The target, a cupin domain protein from Planctomycetia: MQQNLFGNIPSSLPDELIETLASGDKVRVERIVSQGHHSAEDFWYDQEEAEWVLLLKGNARLVFQDPAEAVELQPGDYVLIAAHRKHRVDWTAPDTQTIWLAVFFRESTDD

The starting design, a 90-residue minibinder: NNYFFESEREEYQERVYRQFVRALRRLRRRIEEFPDDEEVIEEAKREAYNLMDQIEELYEKGIIDEEMFELLEEVFEEFMEYVEEALARQ

Computed backbone of the complex, before any changes:
Amino acid sequence: MQQNLFGNIPSSLPDELIETLASGDKVRVERIVSQGHHSAEDFWYDQEEAEWVLLLKGNARLVFQDPAEAVELQPGDYVLIAAHRKHRVDWTAPDTQTIWLAVFFRESTDD
Amino acid sequence: NNYFFESEREEYQERVYRQFVRALRRLRRRIEEFPDDEEVIEEAKREAYNLMDQIEELYEKGIIDEEMFELLEEVFEEFMEYVEEALARQ
Repeated sequence: MQQNLFGNIPSSLPDELIETLASGDKVRVERIVSQGHHSAEDFWYDQEEAEWVLLLKGNARLVFQDPAEAVELQPGDYVLIAAHRKHRVDWTAPDTQTIWLAVFFRESTDD
Repeated sequence: NNYFFESEREEYQERVYRQFVRALRRLRRRIEEFPDDEEVIEEAKREAYNLMDQIEELYEKGIIDEEMFELLEEVFEEFMEYVEEALARQ
């Protein structure tokens, strides 16, 4: 049965909506819906999993450390976040919903 | 101006709290999805410690206050109890 990533989104989002869409052996697919939500400054994610994330709708900015980088995202843009690459969400558009598709997985040279 | 300082600090602390709780909830869900995978449990533990280490630094710098730090420690300890229970089932 088909489903639509733009459907079944509540009109009020006090926090980001995060849903697991599929999971398998060491792989997880999530939909993330933001509307103005962003990470606390100087509070960084450092993940054991690699993350491939696609912005489907809306606008956002991701910031990274080591090296320091800022990435502006438009619909259709994606980023591969390597395991342990420190990152945070600096901004998501407050006047629309930003819809992300994220795939978490293990890198092939896991030592 | 105490109003601006207190308002901004309270807002920042609340964001750290919500972000931490959400992160730990996602880690717990990952463990629940792979309950027999000790590596997944240990990875979640390391990710939680990384966040808590940053929270300790924010506290040492005076960016978050003692009341908020104690709340964050409580959330962390509850998560760690769950992690130890999950490891014990292995």

The site on the target spans several strands and loops. One loop runs from H38 to E49, with the aromatic F43, W44 and Y45 set among acidic residues. The strands contribute I18, S23, R28 and E30, with D15, E16, D25 and R106 in nearby loops. The binder meets this surface with its first two helices and the loop between them.

Every structure here is a computed model, and each rise or fall in binding is a prediction that no experiment has checked. Each step makes one or more swaps in the binder and is compared with the baseline, the best design so far.

The first step is L51F, in the second helix, and predicted binding is improved. Leucine touches only the target's F43, while phenylalanine reaches Y45 as well, and the binder's F20 also settles against F43. A broad, nonpolar ring probably covers this aromatic patch more fully. L51F enters the baseline.

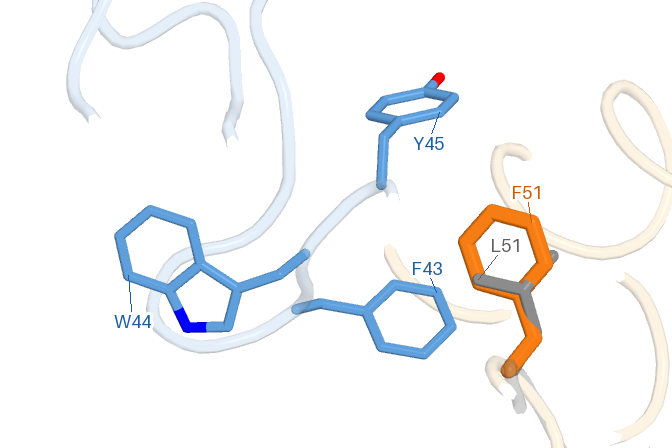
L51F beside the target's F43, W44 and Y45, with the old side chain in gray, the new one in orange and target residues in blue. The close-ups each come from a single predicted structure, whose polar contacts are dashed; the discussion ignores those that don't recur across predictions.

With Q19L, in the first helix, predicted affinity is much lower. Glutamine lies against the target's S39, F43 and Y45 and hydrogen-bonds to the backbone of A40. Leucine keeps the aromatic contacts but loses S39 and cannot make the hydrogen bond. Even beside aromatic rings, this position seems to need a polar tip, so Q19 stays.

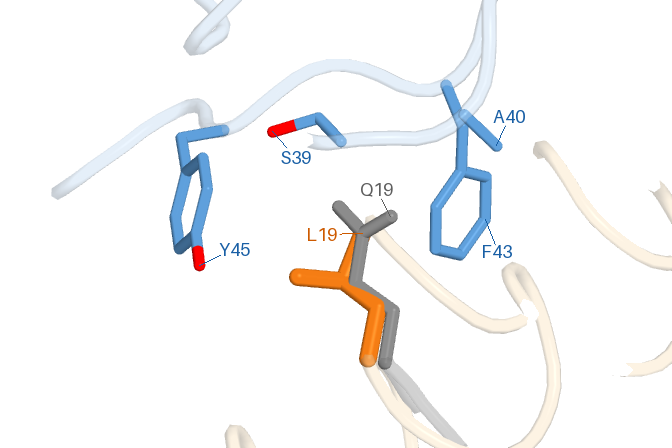
Q19L with the target's S39, A40, F43 and Y45.

Y12R is computed to be strongly unfavorable. The tyrosine, in the first helix, rests on the target's A40 and E41 and hydrogen-bonds to the E41 backbone. Arginine might look like a natural partner for glutamate, but it only grazes E41, and the binder's V16 loses its contact with F43. The ring's fit apparently matters more than an opposite charge.

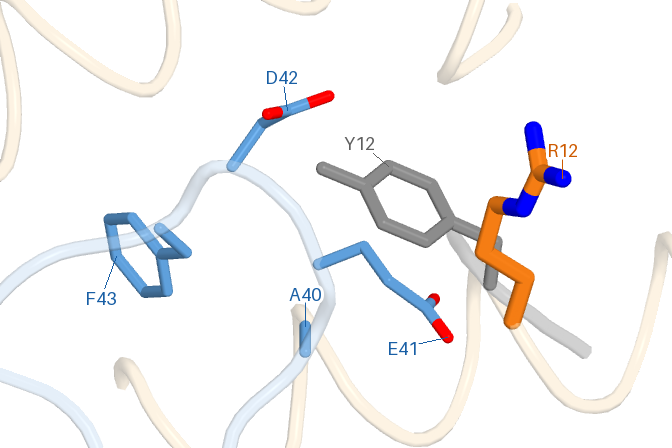
Y12R with the target's A40, E41, D42 and F43.

E33K+E43Y leaves predicted binding essentially unchanged. At the end of the first helix, lysine hydrogen-bonds to the target's S23, which glutamate hardly reached. In the second helix, tyrosine lies against the target's E48 and R106 but gives up a salt bridge to R106, which the binder's D37 now pairs with. Gains and losses may cancel, and neither swap is kept.

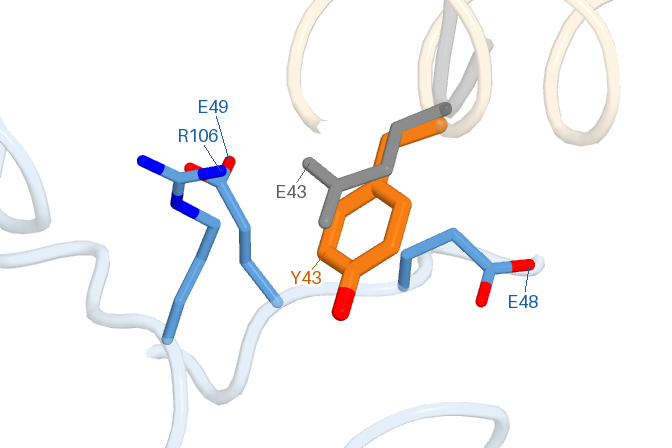
E43Y with the target's E48, E49 and R106.

R26E+E47K is expected to be a far weaker binder, and the model can no longer place it on the target with confidence. In the baseline, the binder's R26 lies on the target's I18 and forms a salt bridge with its E30. The binder's E47 sits against the target's Q47 and E48, hydrogen-bonding to the E48 backbone. Each is also near a like charge, yet reversing both charges brings no benefit. Either swap, or both, could be responsible.

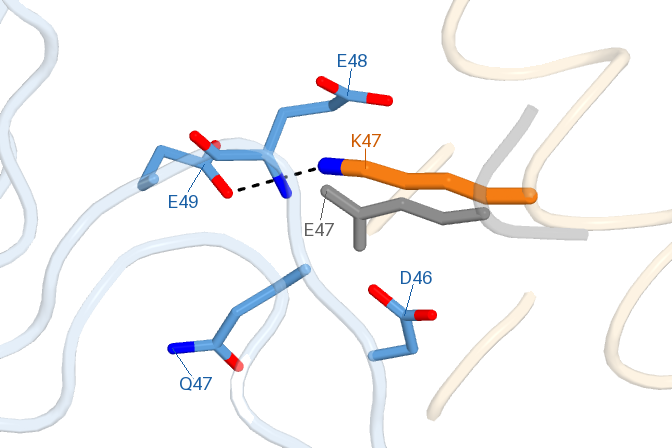
E47K with the target's D46, Q47, E48 and E49.

For E43D, predicted affinity is about the same. The shorter aspartate keeps both the contact with the target's E48 and the salt bridge to R106, though its charge sits close to that of E48. Side-chain length seems to matter little here, and the baseline keeps glutamate.

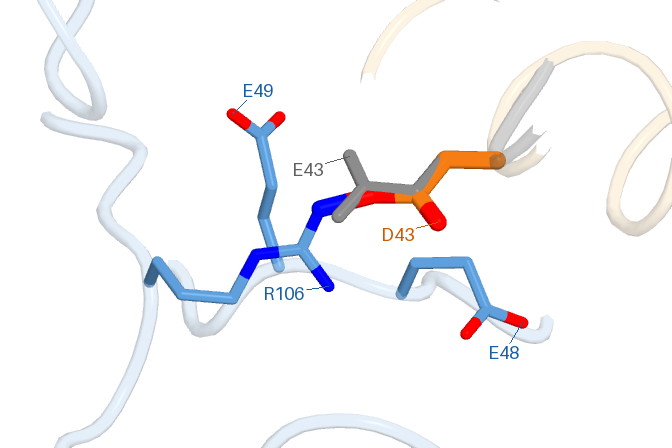
E43D with the target's E48, E49 and R106.

F51H reduces predicted binding. Histidine still touches the target's F43 but, like the original leucine, misses Y45. A ring alone is evidently not enough, and the larger, more hydrophobic phenylalanine appears to suit the patch better.

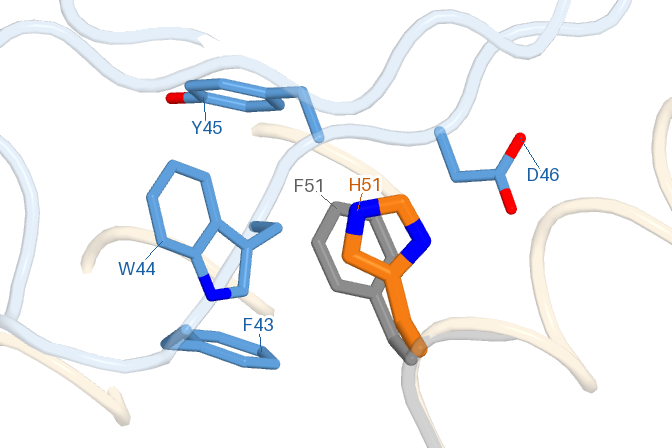
F51H with the target's F43, W44, Y45 and D46.

E33V is computed to be unfavorable. Glutamate only brushes the target's T20 and S23, and valine is just as loosely engaged with these and R28, so the local contacts explain little. The binder's R15 and R18 do lose hydrogen bonds to the target's backbone farther away. Valine is a poor helix former and may subtly disturb the first helix.

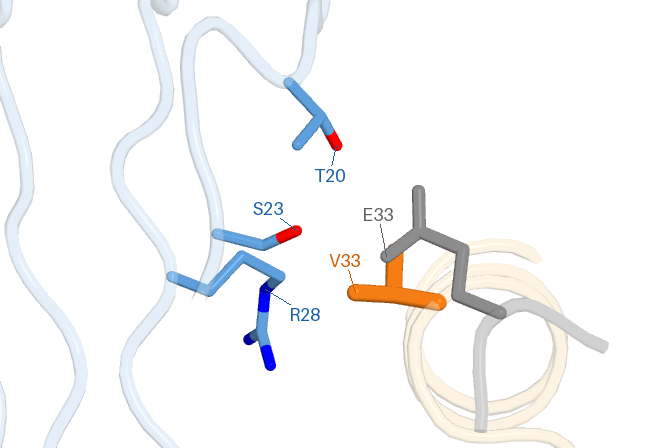
E33V with the target's T20, S23 and R28.

At the same position, E33R makes no clear difference to predicted affinity. Arginine rests against the target's S23, but the extra contact brings no evident gain. This edge of the interface seems to accept long polar side chains of either charge, and E33 stays.

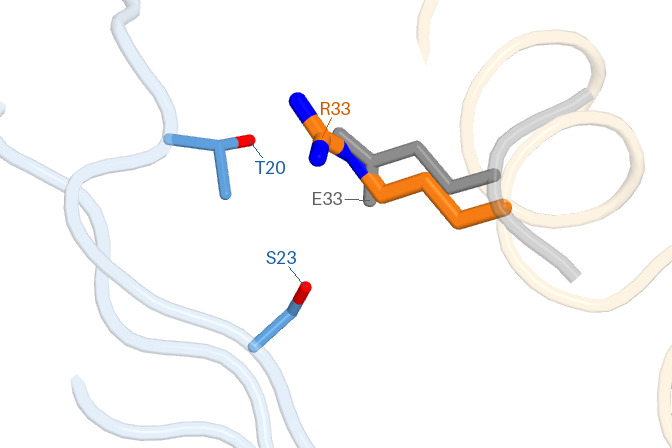
E33R with the target's T20 and S23.

A23E is expected to give a stronger binder. Alanine, midway along the first helix, has no lasting contact with the target. Glutamate is long enough to lie against the target's Y45 and hydrogen-bond to it, and the binder's R22 now bonds to Y45 too. Some contacts elsewhere fall away, including the salt bridge from the binder's R18 to the target's D15, but engaging the tyrosine's hydroxyl plausibly outweighs them. A23E joins L51F in the baseline.

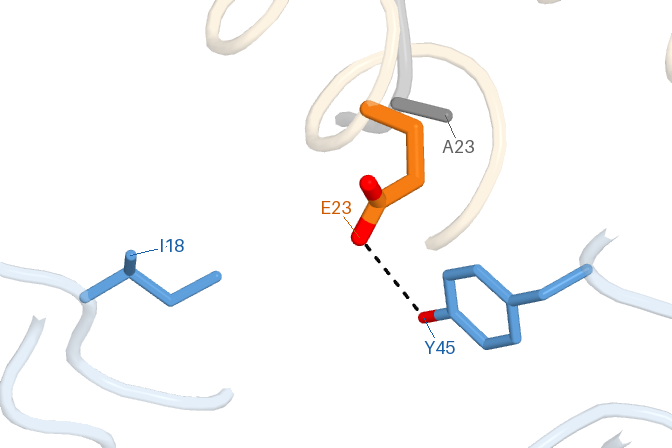
A23E with the target's I18 and Y45.

With V40I+I63K, predicted affinity is higher. Valine, in the second helix, only skims the target's R106, whereas isoleucine settles against D25. In the loop after that helix, lysine replaces an isoleucine with no stable target contact and forms a salt bridge to the target's D42. The binder's R30 also gains hydrogen bonds to the target's S23 and the backbone of G24 and D25. The credit cannot be divided between the swaps, and both are carried forward.

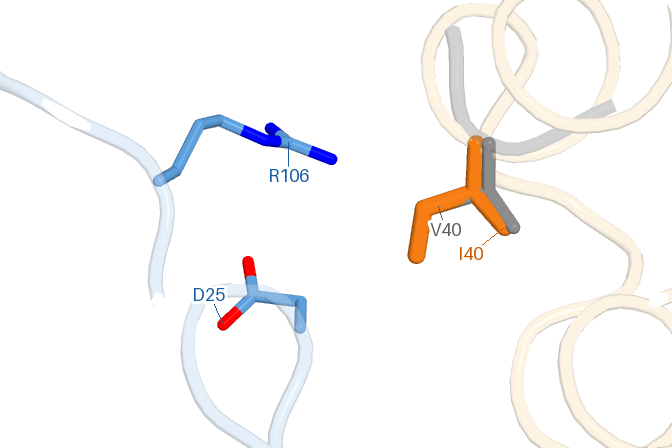
V40I with the target's D25 and R106.

Predicted binding is about unchanged by R18K+I40K. Position 18, in the first helix, is only loosely near the target's D15 with either side chain. Lysine at 40 adds a salt bridge and a backbone hydrogen bond to the target's D25, but the binder's R30 loses its bonds to S23 and G24. One set of polar contacts may simply replace another, and the baseline stands.

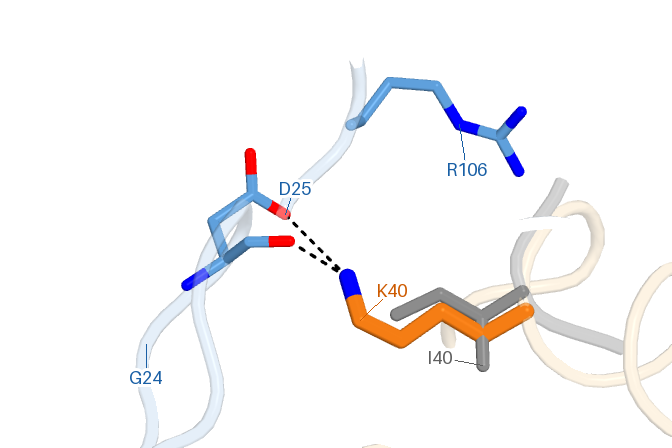
I40K with the target's G24, D25 and R106.

E39V, near the start of the second helix, is computed to be roughly neutral. Glutamate lies against the target's R106 and forms a salt bridge with it, while valine scarcely reaches it. The bridge may be dispensable because the binder's E43 also pairs with R106.

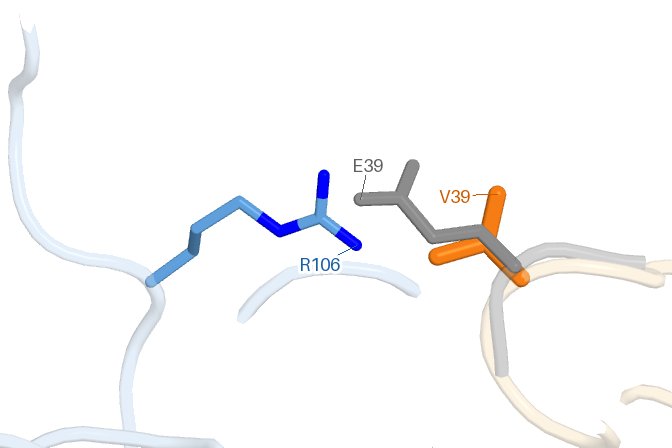
E39V with the target's R106.

Predicted affinity also holds level with E39A. Alanine likewise gives up the salt bridge and nearly all contact with the target's R106, which supports the idea that position 39 contributes little. Neither replacement is adopted.

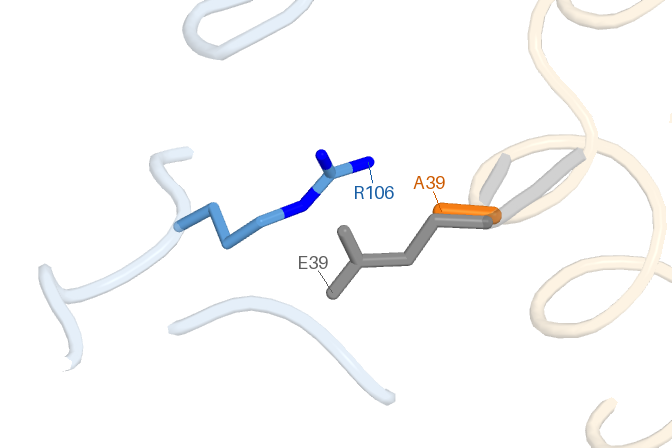
E39A with the target's R106.

R30E+E39M is expected to be a weaker binder. Arginine at 30, in the first helix, hydrogen-bonds to the target's S23 and the G24 and D25 backbone, and forms a salt bridge with E49. Glutamate finds new salt bridges to the target's R28 and R106, but loses those hydrogen bonds and faces the like charge of E49. The binder's E23 also loses its bond to the target's Y45. Methionine at 39 makes only glancing contact with R106, much like the harmless valine and alanine, so R30E is the likelier cause, although it is not tested alone.

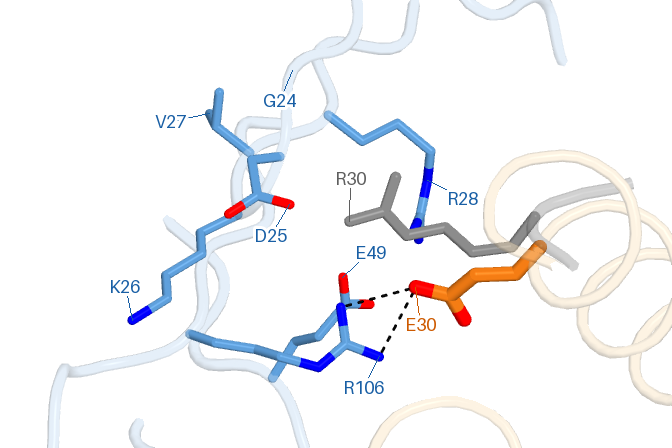
R30E with the target's G24, D25, K26, V27, R28, E49 and R106.

R29E has little effect on predicted binding and is not kept. This first-helix arginine only grazes the target's T20, and glutamate makes no lasting contact. A charge reversal probably costs little when the side chain is so lightly involved.

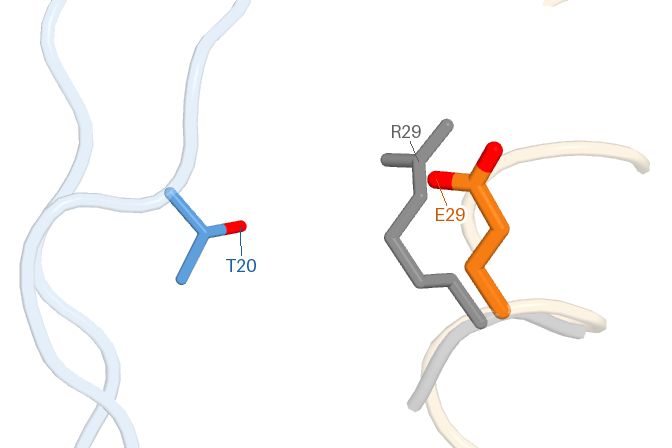
R29E with the target's T20.

For D37R+Q54F, predicted binding is sharply reduced. In the loop between the helices, arginine turns a like-charge encounter with the target's D25 into a salt bridge, which looks helpful in itself. In the second helix, however, glutamine at 54 had been lying on the target's F43 and W44 and hydrogen-bonding to the W44 backbone. Phenylalanine touches W44 and K86 but loses F43 and the hydrogen bond. That is a plausible source of the damage, though the swaps are not separated.

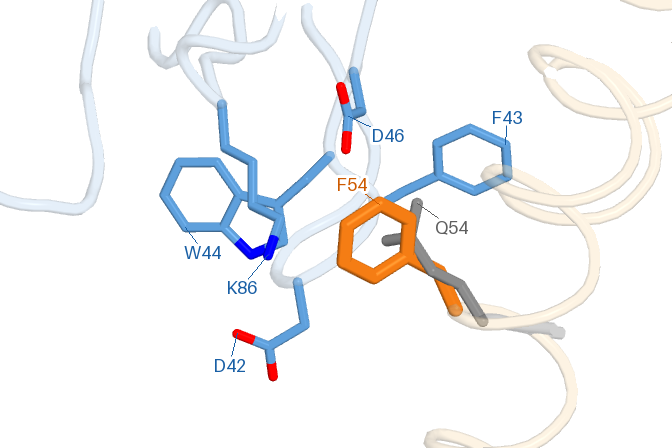
Q54F with the target's D42, F43, W44, D46 and K86.

R22K+Q54F is also computed to be strongly unfavorable. Lysine at 22 keeps the contact with the target's I18 and the salt bridge to E16, but drops arginine's links to D15 and Y45. Phenylalanine at 54 now lies against the target's D42 and F43, again without the bond to W44. Two large predicted losses sharing Q54F cast suspicion on it, but R22K may contribute as well.

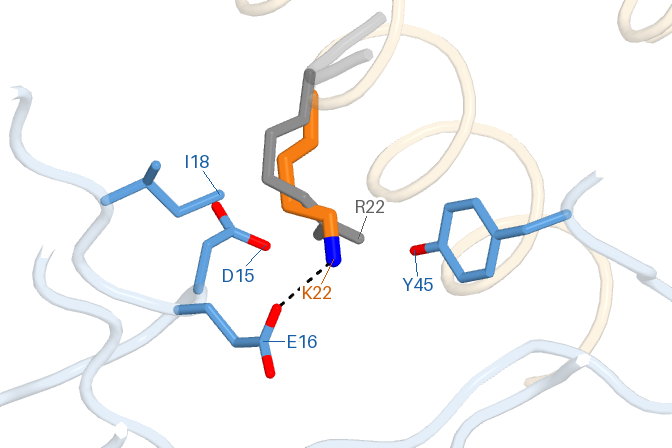
R22K with the target's D15, E16, I18 and Y45.

The best design overall carries A23E+V40I+L51F+I63K. Its predicted affinity is much higher than that of the starting design, and its interface is modelled with confidence.

Its sequence: NNYFFESEREEYQERVYRQFVRELRRLRRRIEEFPDDEEIIEEAKREAYNFMDQIEELYEKGKIDEEMFELLEEVFEEFMEYVEEALARQ

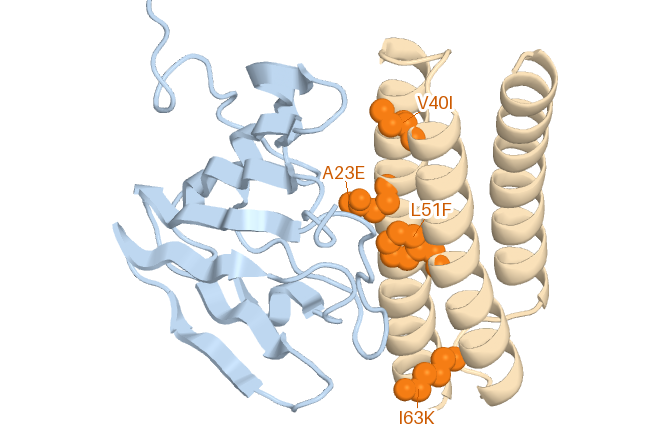
The final complex, with the target in pale blue, the binder in pale orange and the side chains that differ from the start as orange spheres.

The predictions favor a binder that covers the target's F43 and Y45 while hydrogen-bonding to the backbone of the loop that carries them. On the binder, that means a large hydrophobic ring at 51, tyrosine at 12, glutamine at 19 and glutamate at 23 to reach the target's Y45. Paired swaps suggest, less firmly, keeping glutamine at 54, glutamate at 47 and arginines at 22, 26 and 30, which reach the target's acidic side chains. Isoleucine at 40 and lysine at 63 are favored together, meeting the target's D25 and D42.

Binder positions 29, 39 and 43 look tolerant, and 33 accepts long polar side chains but fares worse with valine. The predictions argue against arginine at 12, histidine at 51 and reversing the charges at 26 and 47 together. Above all, they discourage giving up a hydrogen bond to the target's backbone in exchange for a greasier side chain or a promising charge.